An antibody Fv against a Burkholderia ubonensis tectonin domain-containing protein

The target, possibly a single domain of the full protein: MSTGTSWVELPGAANDIGVGSDGSVWVTDTNKVGGGFGIYRWNGTGWDNVSGGAVNISVSPNGLPWVVNSEGAIYRRA

The starting Fv: VH: QVQLVQSGAEVKKPGSSVKVSCKASGYTIKKFLMHWVRQAPGQGLEWIGWIDPSDGDTEYNEKFKGKATITADESTNTAYMELSSLRSEDTAVYYCARQDYHDNLGYWGQGTLVTVSS VL: DIQMTQSPSTLSASVGDRVTITCRSSQSVANNFGHNLLEWYQQKPGKAPKLLIYKASNLQSGVPARFSGSGSGTEFTLTISSLQPDDFATYYCFQSRSSPLTFGQGTKVEVK

The site combines a strand surface (V27, Y40, W47, N49) with loops at G12–A13, D29–G36, V50–G53 and S70–E71. The heavy chain (HC) surrounds target K32 and V33, while CDR-L1 of the light chain (LC) lies over target Y40 and W47. Numbering is sequential along each chain, and residues without HC or LC belong to the target. All structures and binding outcomes here are computed, not measured. Each trial modifies the reference, the best design so far.

In trial 1, variant HC D103Y behaves as an improved binder in the prediction. The CDR-H3 aspartate only grazes target K32, V33 and Y40, whereas tyrosine rests against N31 and V33 and hydrogen-bonds to D29 and Y40. It probably fills underused space while removing a negative charge from the vicinity of D29. This becomes the reference.

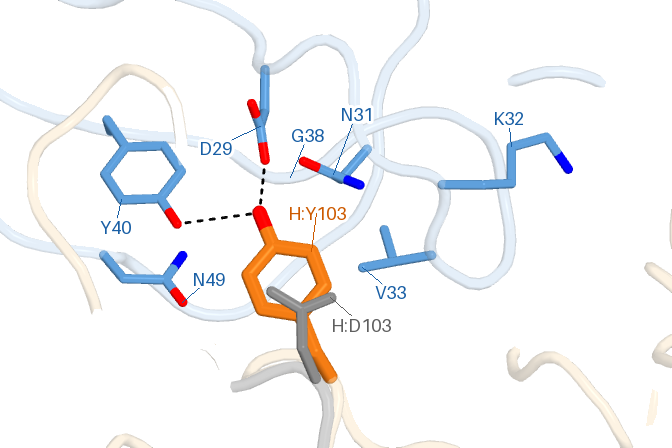
HC D103Y near target D29, N31, V33 and Y40, with the old side chain gray, the new one orange and the target blue. Throughout, dashed lines are the polar contacts of just the one model drawn; the discussion ignores those that don't recur across predictions.

Trial 2 combines HC D52Q, HC Y103D and LC N31S, and the variant is predicted to associate far less readily than the reference. It cannot be placed reliably on the target. The changes undo the tyrosine's gain, remove the charge pairing HC D52 with target K32, and shorten the LC residue that bonds to Y40. Their separate costs are unknown.

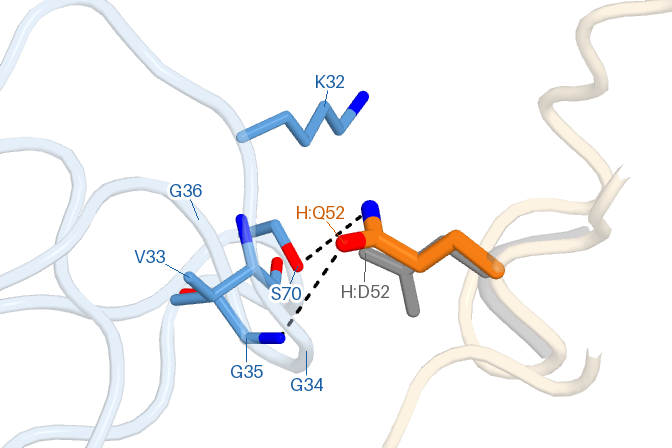
HC D52Q beside target K32, G35 and S70.

For trial 3, with HC D55E, HC Y101S and LC F33N, the computed verdict is strongly unfavorable. Again no dependable complex emerges. HC D55 hardly reaches the target, but HC Y101 covers V33, G34, S51 and G52, and LC F33 covers a patch including V27, Y40 and W47. Replacing both rings with small polar groups is the likelier problem.

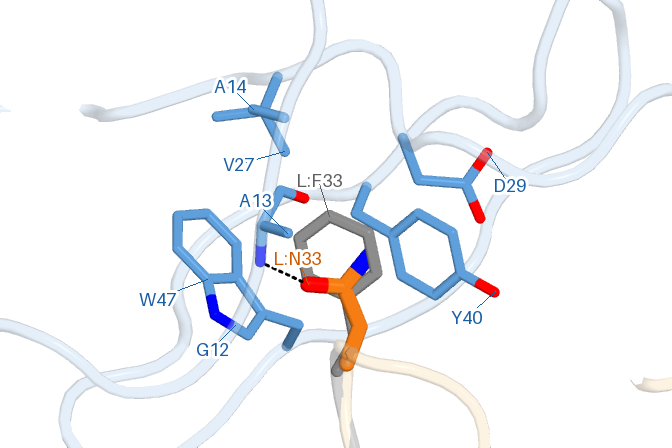
LC F33N among target V27, D29, Y40 and W47.

With HC S54A and LC N31Q applied in trial 4, predicted binding is enhanced. The alanine gives up serine's hydrogen bond to target S70. The glutamine, one methylene longer than asparagine, keeps the bond to Y40 and also reaches D29, while neighboring LC N32 gains a bond to the A13 backbone. The added reach is a plausible explanation, though neither change is tested alone. Both carry forward.

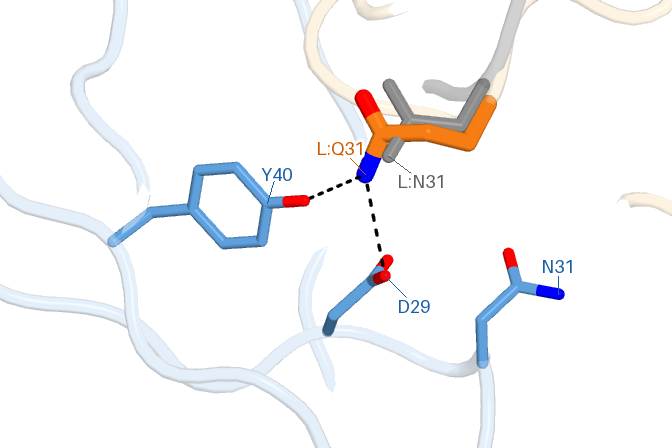
LC N31Q with target D29, N31 and Y40.

In trial 5, the LC N32S variant's predicted affinity is about the same. The asparagine's hydrogen bonds to target D29 and T30 go, but serine stays against A13, still bonds to its backbone, and adds a backbone-to-backbone bond with G12. The exchange appears even, and the reference keeps asparagine.

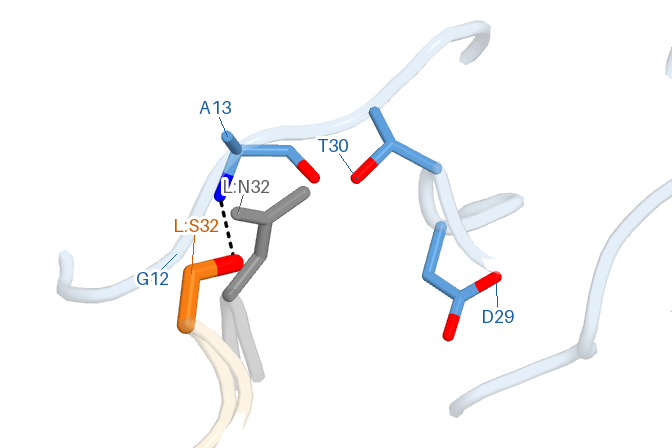
LC N32S beside target G12, A13, D29 and T30.

Trial 6's variant, HC D57E with LC F33Y and LC S96I, is modelled as a compromised binder. Glutamate preserves the salt bridge to target K32, and isoleucine loses only a marginal contact with N31. The tyrosine keeps most of phenylalanine's contacts and bonds to the A13 backbone, but LC N32 loses its bonds to A13 and T30. The hydroxyl may be competing with its neighbor.

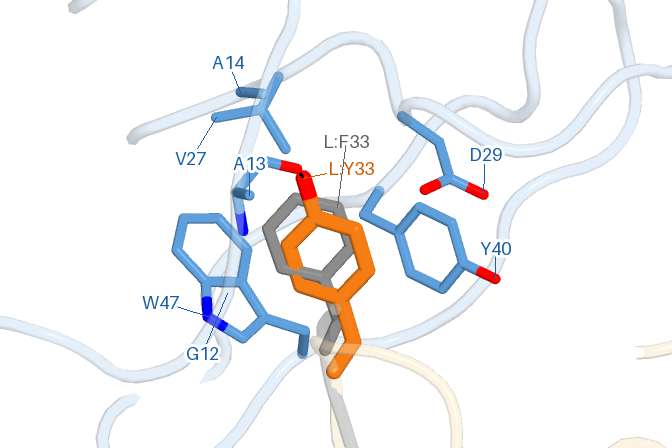
LC F33Y near target A13, V27, Y40 and W47.

Trial 7 introduces HC H102Y, HC G106D and LC F33L, and this variant is expected to associate more readily. Histidine contacts only target N49, while tyrosine extends along N49, V50 and S51 and bonds to the S51 backbone. Leucine withdraws from G12–A14 but retains V27, D29, Y40 and W47, so this patch does not seem to require a ring. HC 106 has no lasting target contact either way, and the HC D57 salt bridge to K32 disappears. The broader reach at HC 102 may drive the gain, but all three changes enter the reference together.

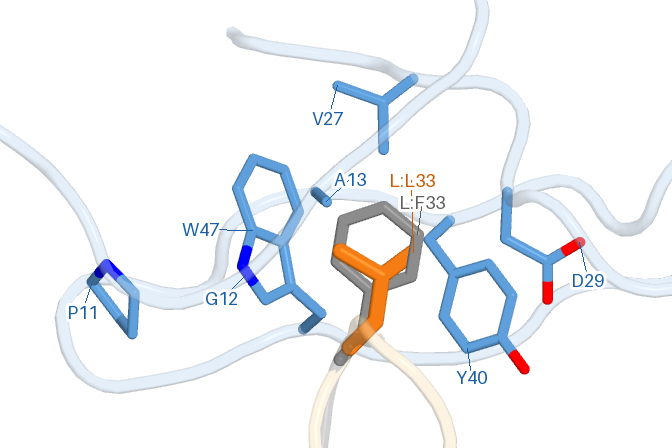
LC F33L facing target V27, D29, Y40 and W47.

Looking at trial 8, HC Y102G, HC Y103R and LC N32P, the predicted verdict is very unfavorable. Glycine abandons target V50 and S51 and scarcely meets N49. Arginine finds the K32 backbone but loses tyrosine's bonds to D29 and Y40, and makes no salt bridge with D29. Proline stays against A13 without the bond to T30. Losing both CDR-H3 rings probably dominates.

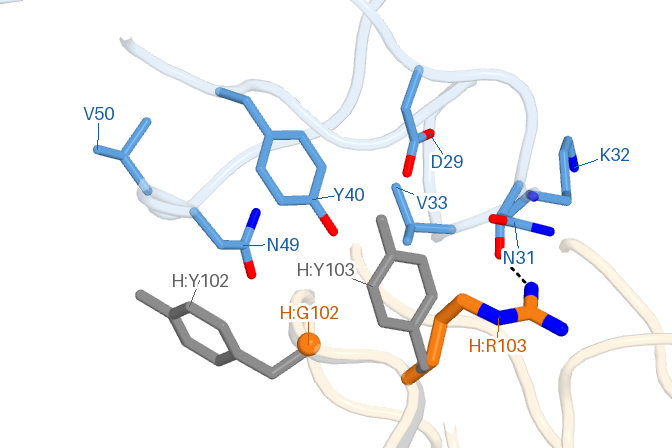
HC Y103R and HC Y102G near target D29, K32, Y40 and N49.

With HC L33R, HC D55Y and HC Y103F applied in trial 9, computed binding is sharply reduced. The complex is too uncertain to read. Arginine would put positive charge where leucine lies against target K32, V33 and G34, and phenylalanine lacks the hydroxyl for bonding to D29 and Y40. Either could hurt, as could the added bulk at HC 55.

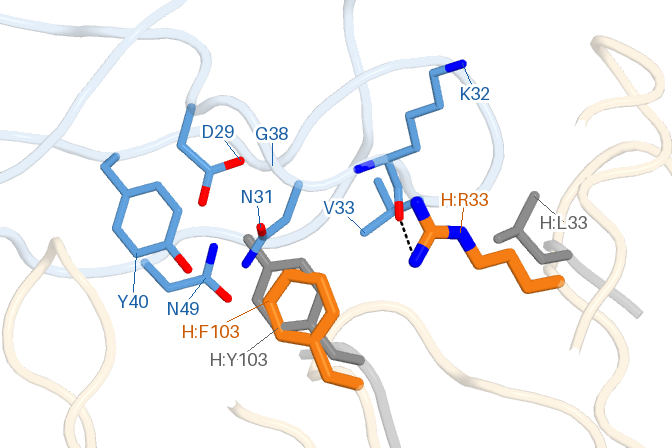
HC Y103F and HC L33R around target D29, K32, V33 and Y40.

In trial 10, the predicted affinity of the HC D52V and HC Y102Q variant falls steeply. Valine cannot reproduce aspartate's salt bridge to target K32 or its bonds to S70 and the G35 backbone, and HC W50 also loses contact with K32. Glutamine merely brushes N49. HC D57 regains its salt bridge to K32, which apparently cannot offset losses at both positions.

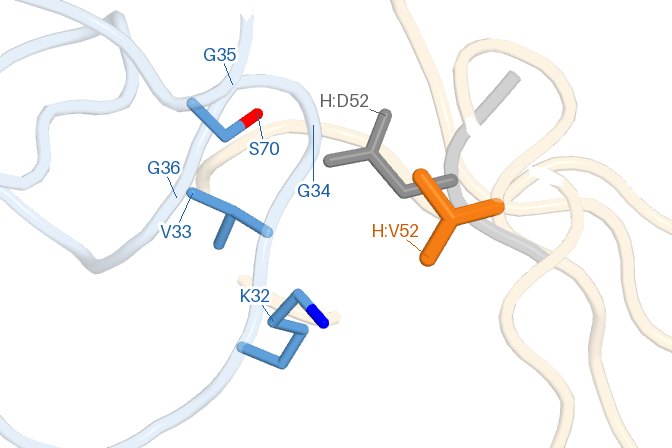
HC D52V beside target K32, G35 and S70.

Trial 11's variant, HC Y101N with HC Y102M, behaves as a badly compromised binder in the model. Asparagine keeps target V33 and G52 and bonds to the G34 backbone, but leaves S51. Methionine retains N49 and S51 without the V50 contact or the backbone bond. Flat rings probably cover these glycine-rich loops better than smaller or more flexible side chains.

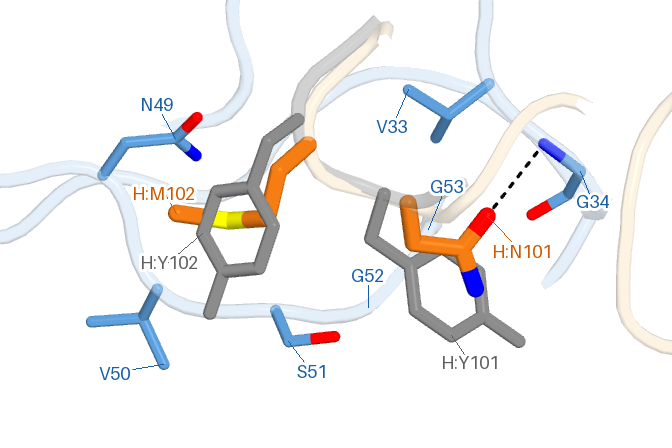
HC Y101N and HC Y102M against target V33, G34 and N49–G53.

Trial 12 brings HC A54Y, HC D100Y and HC Y103K, and the variant is predicted to associate much less readily. The tyrosine at HC 54 gains contact with target G34, G35 and E71, while that at HC 100 remains peripheral. Lysine holds none of the HC Y103 contacts, and HC Y102 loses its bond to S51. Added aromatic surface elsewhere does not seem to compensate for the disrupted CDR-H3.

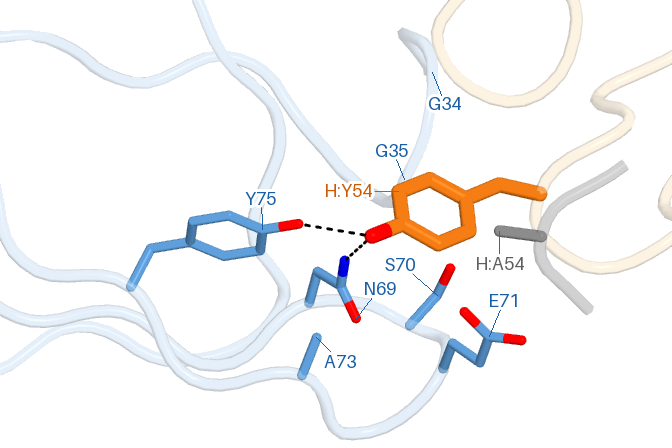
HC A54Y near target G34, G35, S70 and E71.

For HC Y102V in trial 13, the computed verdict is unfavorable. Valine still touches target N49, but loses V50, S51 and the backbone hydrogen bond. This lone change shows that the tyrosine contributes, probably through its reach and its hydroxyl.

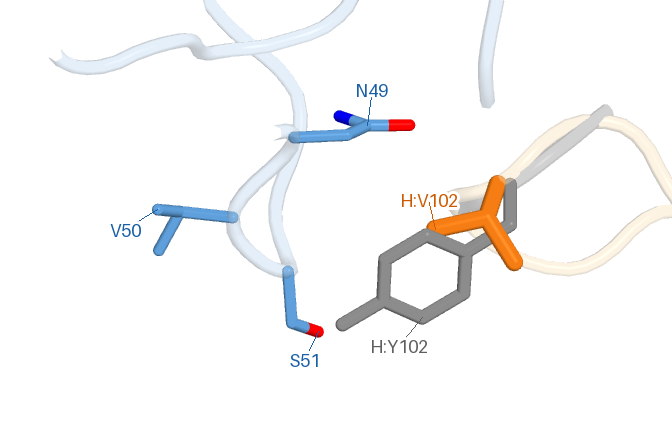
HC Y102V beside target N49, V50 and S51.

With LC L33I, LC K55R and LC R97G applied in trial 14, predicted binding is reduced. Arginine keeps the bond to target N49, and glycine keeps the backbone bond to N31. Isoleucine, however, loses V27, and nearby LC Q31 loses its bonds to D29 and Y40. Beta-branching may shift CDR-L1, although the other changes could also be responsible.

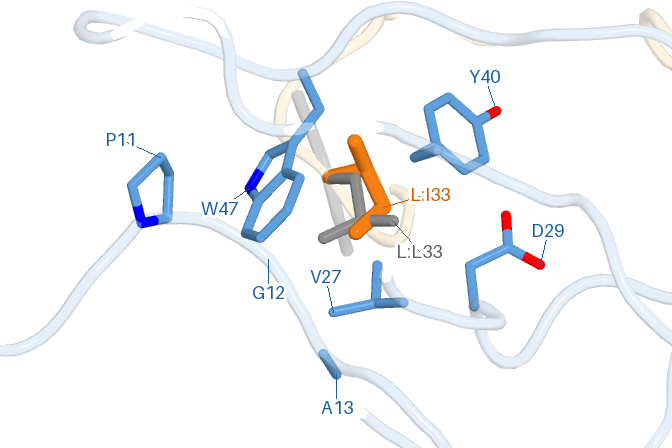
LC L33I with target V27, D29, Y40 and W47.

In trial 15, the HC L33F, LC N32R and LC R97Y variant's expected affinity decreases greatly. Phenylalanine contacts the same target residues as leucine, and tyrosine preserves the backbone bond to N31. Arginine loses the bond to T30, but so does the tolerated serine. More suggestively, HC D52 loses its salt bridge to K32, perhaps through crowding by the phenylalanine. The contacts do not fully explain so large a drop.

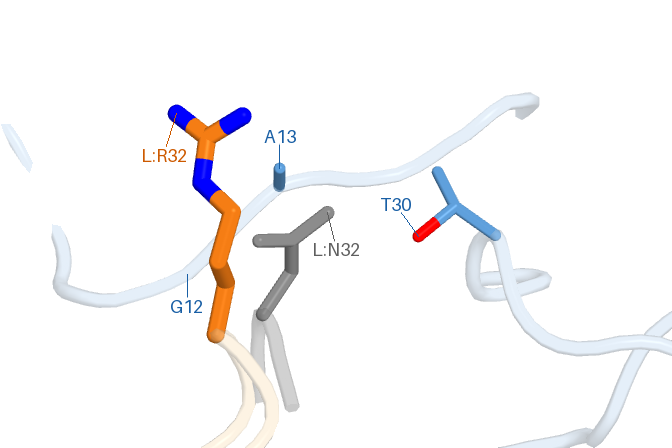
LC N32R beside target G12, A13 and T30.

The best design is the trial 7 variant, carrying HC S54A, H102Y, D103Y and G106D with LC N31Q and F33L. It is predicted to bind far better than the starting Fv, with moderate confidence in the modelled interface.

Its sequence is: VH: QVQLVQSGAEVKKPGSSVKVSCKASGYTIKKFLMHWVRQAPGQGLEWIGWIDPADGDTEYNEKFKGKATITADESTNTAYMELSSLRSEDTAVYYCARQDYYYNLDYWGQGTLVTVSS VL: DIQMTQSPSTLSASVGDRVTITCRSSQSVAQNLGHNLLEWYQQKPGKAPKLLIYKASNLQSGVPARFSGSGSGTEFTLTISSLQPDDFATYYCFQSRSSPLTFGQGTKVEVK

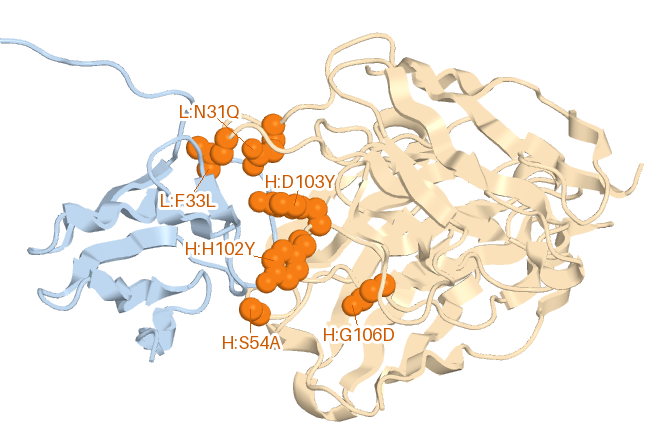
The final complex, with the target pale blue, the Fv pale orange and side chains that differ from the start as orange spheres.

The predictions favor three consecutive CDR-H3 tyrosines: HC Y101 over target V33, G34, S51 and G52, HC Y102 along N49–S51, and HC Y103 bonding to D29 and Y40. Single changes support the latter two, while the case for HC Y101 rests on combinations. Around target K32, they favor an acidic HC D52, with HC W50 and a modestly sized HC L33 alongside. In CDR-L1, they favor glutamine at LC 31 to reach target D29 and Y40, a small polar residue at LC 32, and leucine or phenylalanine at LC 33 over V27, Y40 and W47.

The predictions argue against shrinking the CDR-H3 rings or putting charge at HC 103. More tentatively, they also disfavor removing the HC D52 carboxylate, enlarging HC 33, and placing polar or beta-branched side chains at LC 33.